# Fitting a helical minibinder to a DUF2513 protein

How can a binder cover exposed leucines and a tyrosine ring while satisfying the polar groups around them? That is the problem posed by this site on a DUF2513 domain-containing protein from Lactiplantibacillus plantarum, where strands and loops face a 66-residue helical minibinder.

Target sequence: MELNHELIRSLLLFVESNDSLLGVSDDQLRDFVKKQNVSYEQLTYVIRRLEEKDLINAYIQTGSNIVVDMSINSLTFDGHAYLDNIRDPEVWKKTKSVTSKLASVSMDIAVKVASNVVIKMLGLD

Starting binder: PSPAELLARFNELFEELKPIQKRIDRAEADLAVGVPGAADRLRRLREEQARVSAEKGRVTARIKAQ

Folding the sequences together gives this model.
Amino acid sequence: MELNHELIRSLLLFVESNDSLLGVSDDQLRDFVKKQNVSYEQLTYVIRRLEEKDLINAYIQTGSNIVVDMSINSLTFDGHAYLDNIRDPEVWKKTKSVTSKLASVSMDIAVKVASNVVIKMLGLD
Amino acid sequence: PSPAELLARFNELFEELKPIQKRIDRAEADLAVGVPGAADRLRRLREEQARVSAEKGRVTARIKAQ
Repeated sequence: MELNHELIRSLLLFVESNDSLLGVSDDQLRDFVKKQNVSYEQLTYVIRRLEEKDLINAYIQTGSNIVVDMSINSLTFDGHAYLDNIRDPEVWKKTKSVTSKLASVSMDIAVKVASNVVIKMLGLD
Repeated sequence: PSPAELLARFNELFEELKPIQKRIDRAEADLAVGVPGAADRLRRLREEQARVSAEKGRVTARIKAQ
């Protein structure tokens, strides 16, 4: 499955907007996928990649090889840093422009490109 | 317990569930290929997961009751 970076940006914004100190529940994530018109499996794939890159603090429970419950406690420090960069529409546009040269973009590459775009926009290179 | 103590306990239980699930995933993989003892390990891990999940649920209920 190819990593959906638009879904990732939308999810990180959704997690940040959540006011509950208990984080984002499975019920809220199921509502989120309906509003985004994506499958629960597409969201699961995104959450696993974000957790592997340490951008979110999440828990995925399985039973009989099926995901039965997911929750996201919070964005990590690095998750906030990535989101701060890509929330800006100009940064996001340029990040997508750079990464569009690749058939597939890993989470690691997306984070690095977004940081570089910000550095260039601020003249720090 | 204070609201801050209940939230801290919730977060502790949340973090405790992560390694339990990783061990369950490993035990399920072992069971699929016939590793001896994998079924017993999986059962014990699911019992541990159930206990931690139940405690997290009780803490959640206390937080919401405040």

All structures and outcomes here are computed, and no binding has been measured. Each trial alters the running best, initially the starting binder, and is compared with it. Swaps always refer to binder residues.

## Trial 1

What does L7K+F10L, early in helix 1, do?

Prediction: The pair is strongly deleterious. Binder L7 and F10 rest against target loop residues L21 and L22, respectively, whereas the variant cannot be placed reliably. Adding charge and removing a ring may both spoil this hydrophobic patch, but their effects are not separated.

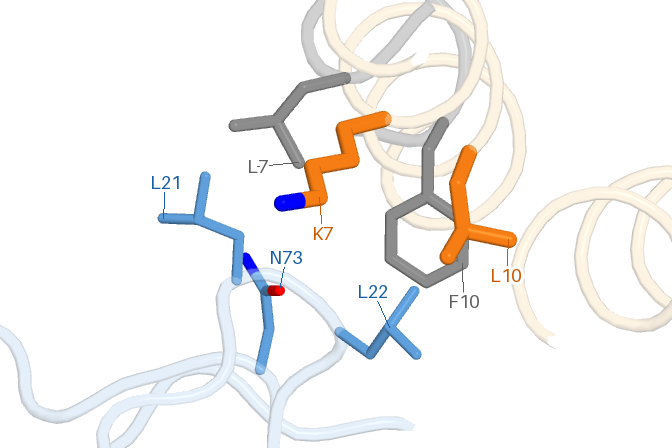
L7K+F10L near target L21, L22 and N73, with old side chains gray, new ones orange and target residues blue. Each close-up shows one of several predicted models, with close polar atoms joined by dashes; the description keeps to bonds found in a majority of the models.

## Trial 2

How does K18S+K64E, with a swap in each helix, fare?

Prediction: Affinity falls. Binder K18 hydrogen-bonds to target N57, while K64 only grazes target L22. Serine may be too short to reach N57, though the variant's position is uncertain and K64E could contribute.

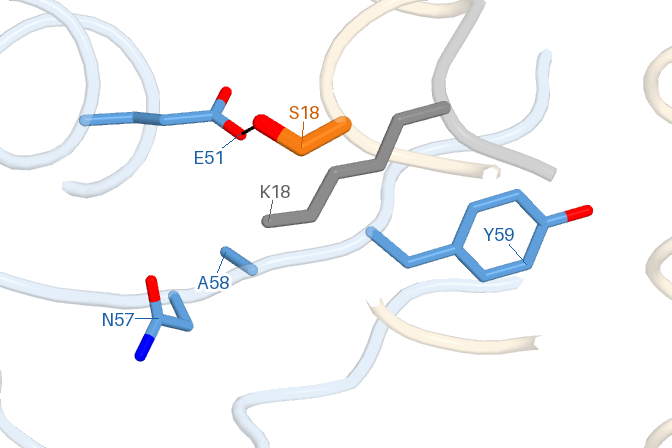
K18S beside target E51, N57, A58 and Y59.

## Trial 3

What happens with F10I alone, in helix 1?

Prediction: Affinity drops sharply, and no dependable complex emerges. Isoleucine is hydrophobic too, so the contact with target L22 probably needs more than a greasy side chain. The reach and flat face of phenylalanine may be what both isoleucine and the earlier leucine lack.

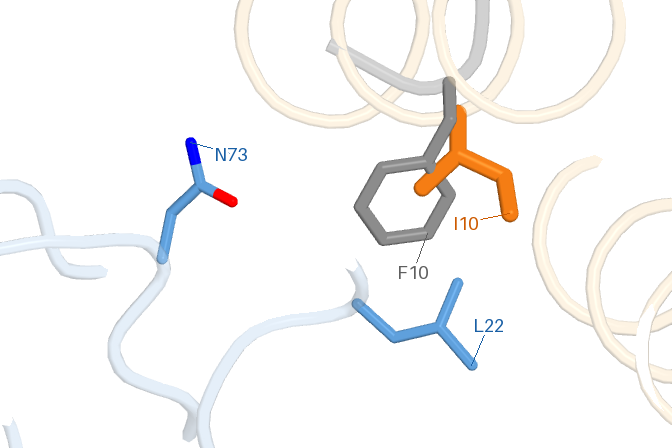
F10I near target L22 and N73.

## Trial 4

What follows from F14K+K18E, a turn apart on helix 1?

Prediction: This combination is highly deleterious. Binder F14 lies across target N57, A58, Y59 and N73, with K18 bonding to N57 alongside. The variant has no trustworthy placement. Replacing the broad ring or reversing the neighboring charge could each explain the loss.

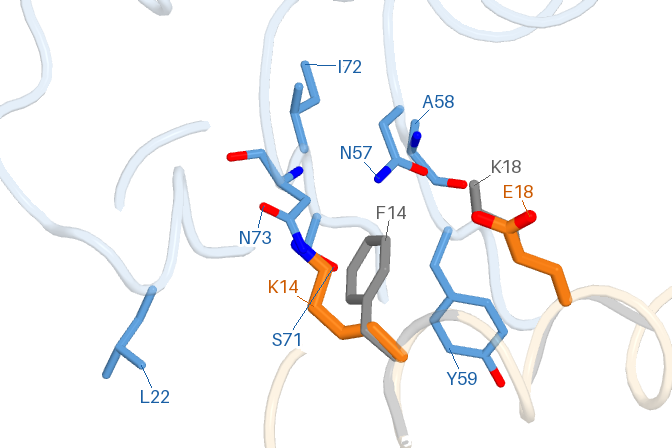
F14K+K18E laid onto the earlier pose, with target residues including N57, A58, Y59 and N73.

## Trial 5

What is the effect of K18M, midway along helix 1?

Prediction: Affinity declines. Methionine packs against target N57 and A58, and binder Q21 gains contact with target I60, but the hydrogen bond from position 18 to N57 disappears. The extra packing apparently cannot replace lysine's charged, hydrogen-donating tip.

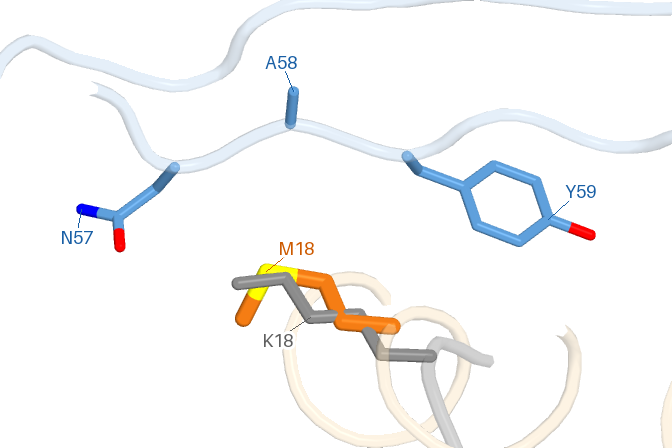
K18M with target N57, A58 and Y59.

## Trial 6

Where does E15T+Q49Y, involving both helices, lead?

Prediction: Affinity falls steeply. Binder E15 hydrogen-bonds to target N57, while Q49 bonds to target Y59 and leans on Q61. With the variant's pose unresolved, short threonine and bulky tyrosine are both plausible causes.

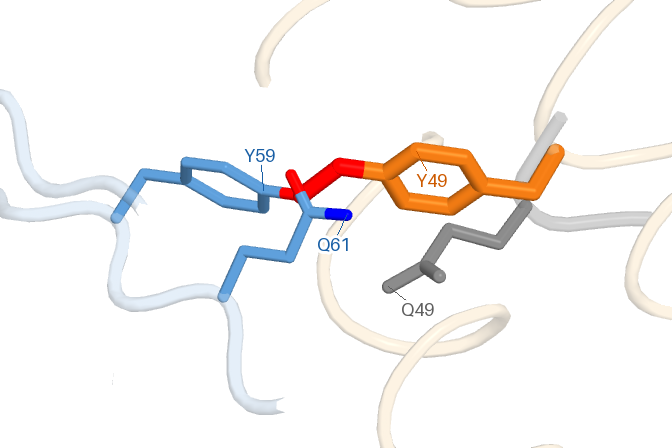
Q49Y beside target Y59 and Q61.

## Trial 7

How does F10I+L17M, on helix 1, compare?

Prediction: It is severely deleterious. Binder F10 and L17 cover target L22 and Y59, respectively, and the variant finds no convincing fit. F10I already causes a large loss alone, so all this shows of methionine is that it fails to rescue the design.

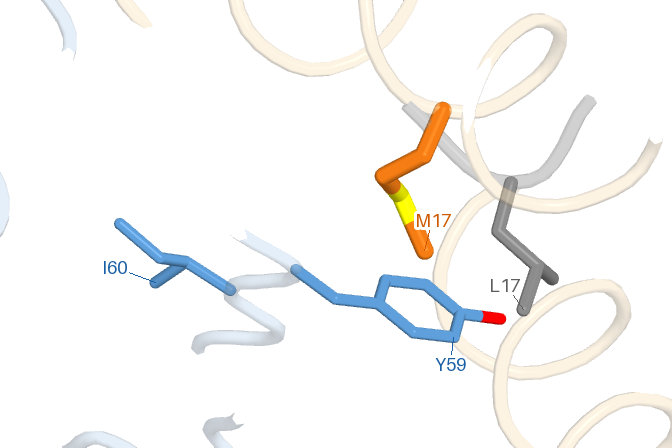
L17M near target Y59 and I60.

## Trial 8

What comes of D25S+E28K, late in helix 1?

Prediction: Affinity decreases. Binder D25 hydrogen-bonds to target T62, and E28 brushes T62, S64 and N65. Losing that bond or making this stretch more positive may be responsible, but the variant's placement is too doubtful to tell.

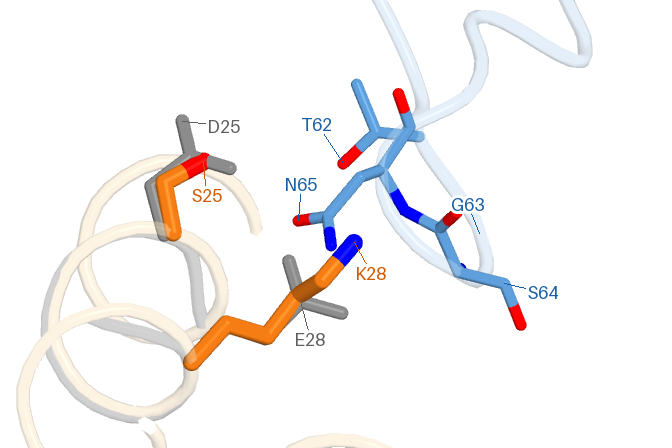
D25S+E28K laid onto the earlier pose, near target T62, G63, S64 and N65.

## Trial 9

What does the single swap Q21Y do in helix 1?

Prediction: It is deleterious. Binder Q21 nestles against target Y59 and Q61 and hydrogen-bonds to T62, including its backbone. A rigid aromatic ring may crowd this strand, although no reliable pose is available to confirm that.

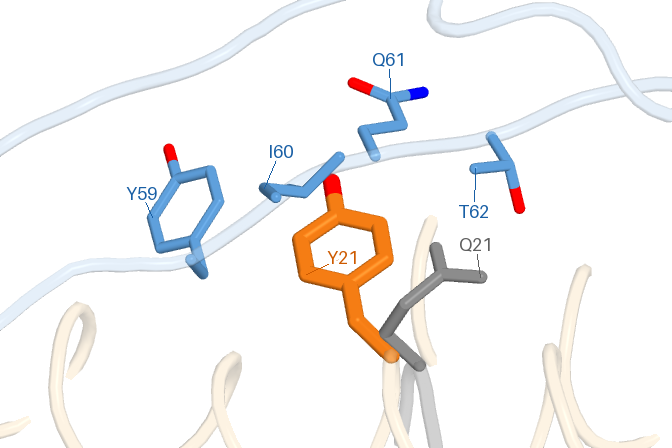
Q21Y with target Y59, I60, Q61 and T62.

## Trial 10

How does the design respond to L17K, in helix 1?

Prediction: The swap is beneficial, and the variant becomes the running best. Leucine and lysine both pack against target Y59, so the contacts alone do not explain the gain. Lysine's carbon chain can cover the ring, while its charged end may suit nearby target Q61 and D69.

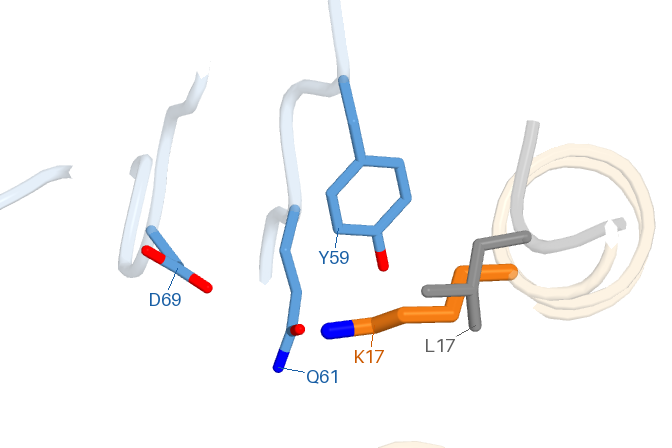
L17K near target Y59, Q61 and D69.

## Trial 11

What happens when L7F+K17E is made in helix 1?

Prediction: Affinity goes down. Binder F7 extends the contact from target L21 to L22 as well, and E17 still lies against target Y59. A negative charge near target D69 may be unfavorable, but the larger ring at position 7 could also be at fault.

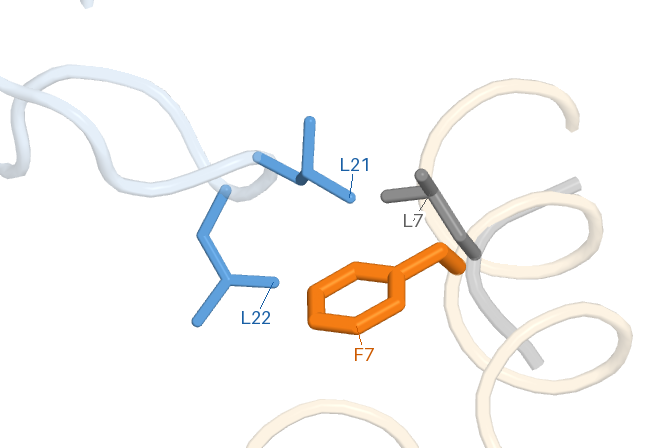
L7F beside target L21 and L22.

## Trial 12

What is the result of Q21S+I24Q, on successive turns of helix 1?

Prediction: Affinity rises, and both swaps join L17K in the running best. Binder S21 trades glutamine's contacts with target Y59, Q61 and T62 for a hydrogen bond to the I60 backbone. Q24 lightly touches target T62, where isoleucine had no lasting contact.

Elsewhere, binder F14 reaches target S71, K17 hydrogen-bonds to target Q61, and K22 forms a salt bridge with target E51. Hydrogen bonds from binder D25 to target T62 and binder Q49 to target Y59 are lost. The helix seems to settle differently, and neither swap can take the credit alone.

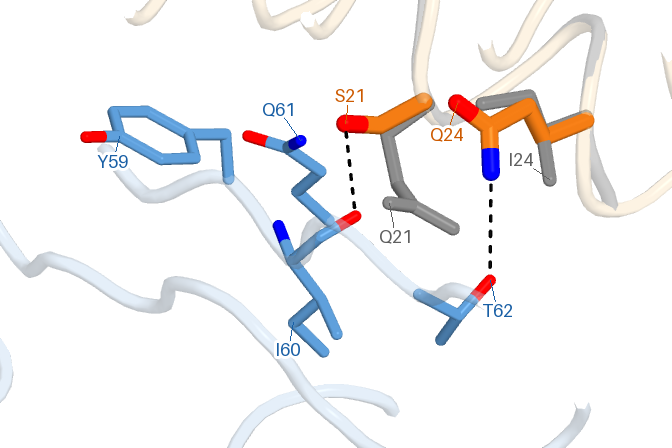
Q21S+I24Q near target Y59, I60, Q61 and T62, with the old binder laid onto the new pose.

## Trial 13

How much does N11D, in helix 1, matter?

Prediction: Affinity plunges, leaving the binder without a credible pose. N11 only skims target L21 and N73 in the running best, so its contacts hardly explain so large a loss. Aspartate is similar in size but cannot donate a side-chain hydrogen bond, and its charge may be costly beside a hydrophobic patch.

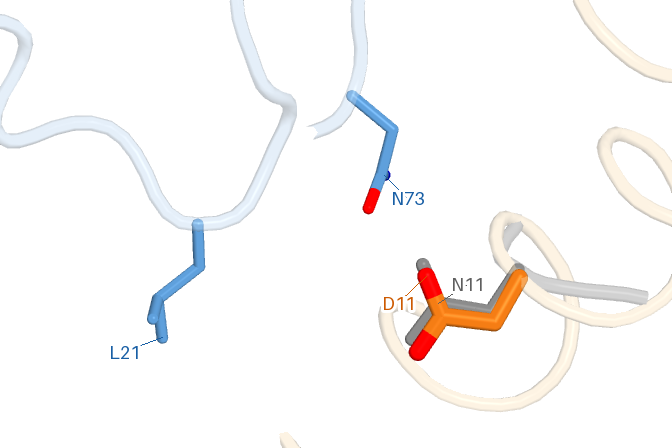
N11D laid onto the earlier pose, beside target L21 and N73.

## Trial 14

What does S21N do at this helix 1 position?

Prediction: It lowers affinity. Asparagine keeps serine's hydrogen bond to the target I60 backbone, so no lost contact accounts for the decline. Together with the glutamine and tyrosine results, this suggests that a small side chain fits best against the strand.

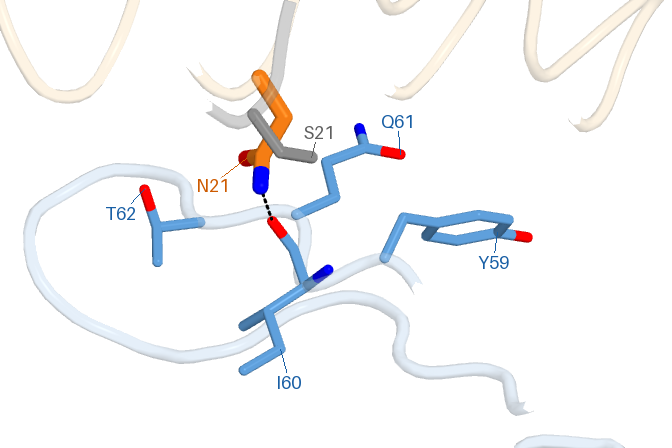
S21N with target Y59, I60, Q61 and T62.

## Trial 15

How does K17L+D25M, both on helix 1, turn out?

Prediction: The pair is strongly deleterious. Binder L17 retains packing on target Y59 but loses the hydrogen bond to Q61. Binder D25, which by now forms a salt bridge with target R48, gives way to methionine resting against R48 and E52.

The bridge from binder K22 to target E51 also becomes simple packing. Binder E28 picks up a bridge to target R48, and S21 meets target Y59, without making up the loss. Polar pairing seems to matter here, and undoing L17K probably contributes.

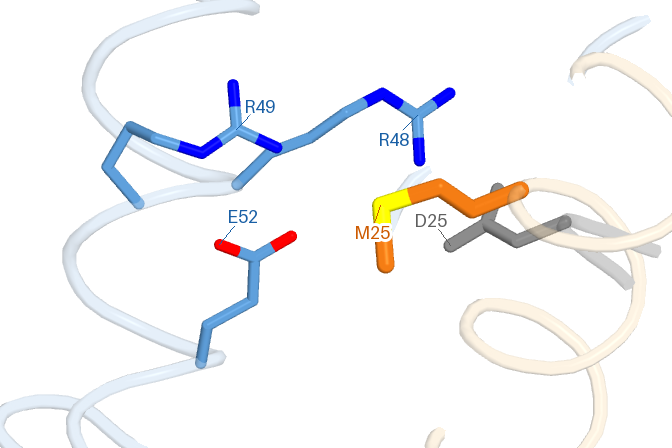
D25M near target R48, R49 and E52.

## Trial 16

What is the outcome of S53K+I63M, both in helix 2?

Prediction: Affinity weakens. Binder S53 hydrogen-bonds to target Q61, whereas K53 lies against target D69 without forming a salt bridge. Methionine at position 63 preserves isoleucine's contact with target L22. Lysine's bulk or methionine's flexibility may carry a cost, but the trial cannot distinguish them.

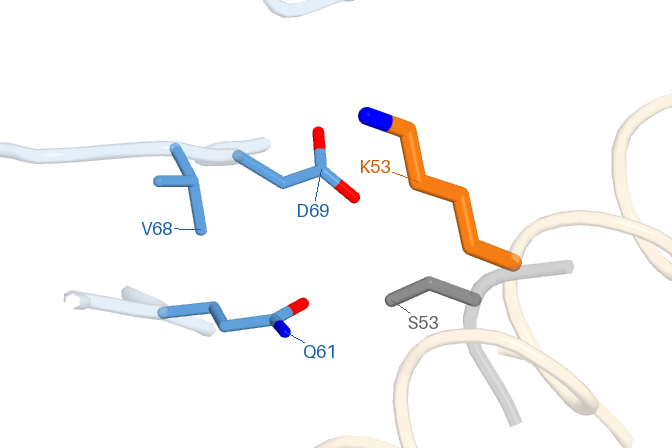
S53K with target Q61, V68 and D69.

## Trial 17

What does P19A+R62L, with one swap per helix, bring?

Prediction: Affinity rises substantially, and both swaps are kept. Neither position has a persistent target contact before or after. Binder K18 gains packing against target Y59, while the bond from binder S53 to target Q61 is lost.

The benefit is probably indirect. Proline interrupts a helix's backbone hydrogen bonding, so alanine may let helix 1 lie better along the target. R62L might help the binder's own fold, and its share is unknown.

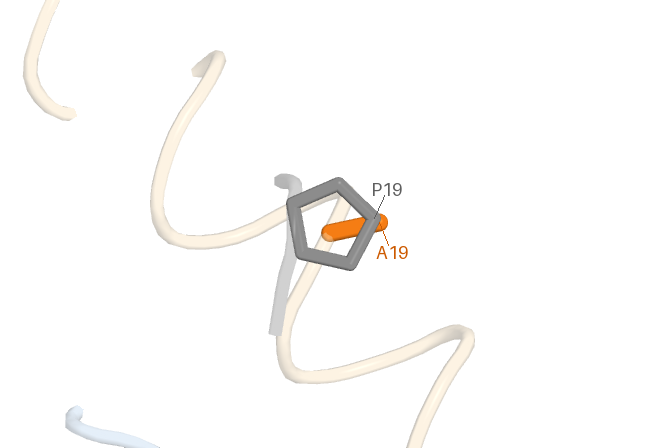
P19A, with no target residue close enough to be drawn.

## The final design

The overall best carries L17K+P19A+Q21S+I24Q+R62L. Its predicted affinity is far above that of the start, and its interface is modelled with confidence.

Final binder: PSPAELLARFNELFEEKKAISKRQDRAEADLAVGVPGAADRLRRLREEQARVSAEKGRVTALIKAQ

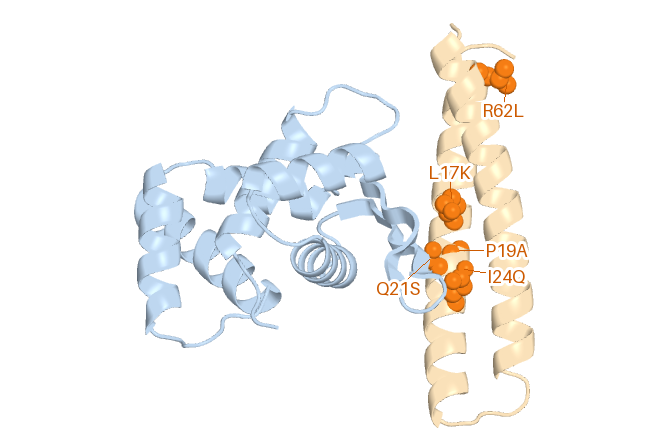
The whole final complex, with the target pale blue, the binder pale orange and side chains that differ from the start as orange spheres.

## What this target wants from a binder

The predictions favor hydrophobic cover at one end of helix 1. Binder L7 meets target L21, and F10 joins helix 2's I63 on target L22. Binder F14 spreads over target N57 to Y59 and S71 to N73. Of these, phenylalanine at position 10 has the most direct support.

Along the strands, they favor polar side chains. Binder N11 hydrogen-bonds to target N73, and E15 and K18 to target N57. Both binder lysines, K17 and K18, pack against target Y59, with K17 also pairing with target Q61 and D69. Binder K18 and K22 form salt bridges with target E51, as binder D25 does with target R48. Binder Q24 and E28 bond to target T62, and Q49 rests on target Q61.

The modelling also favors small serine at binder position 21, although it has no steady contact in the final complex, and alanine at 19 together with leucine at 62. It argues against aliphatic replacements for F10, aspartate at 11, bulk at 21, and trading the charged partners along helix 1 for hydrophobic packing.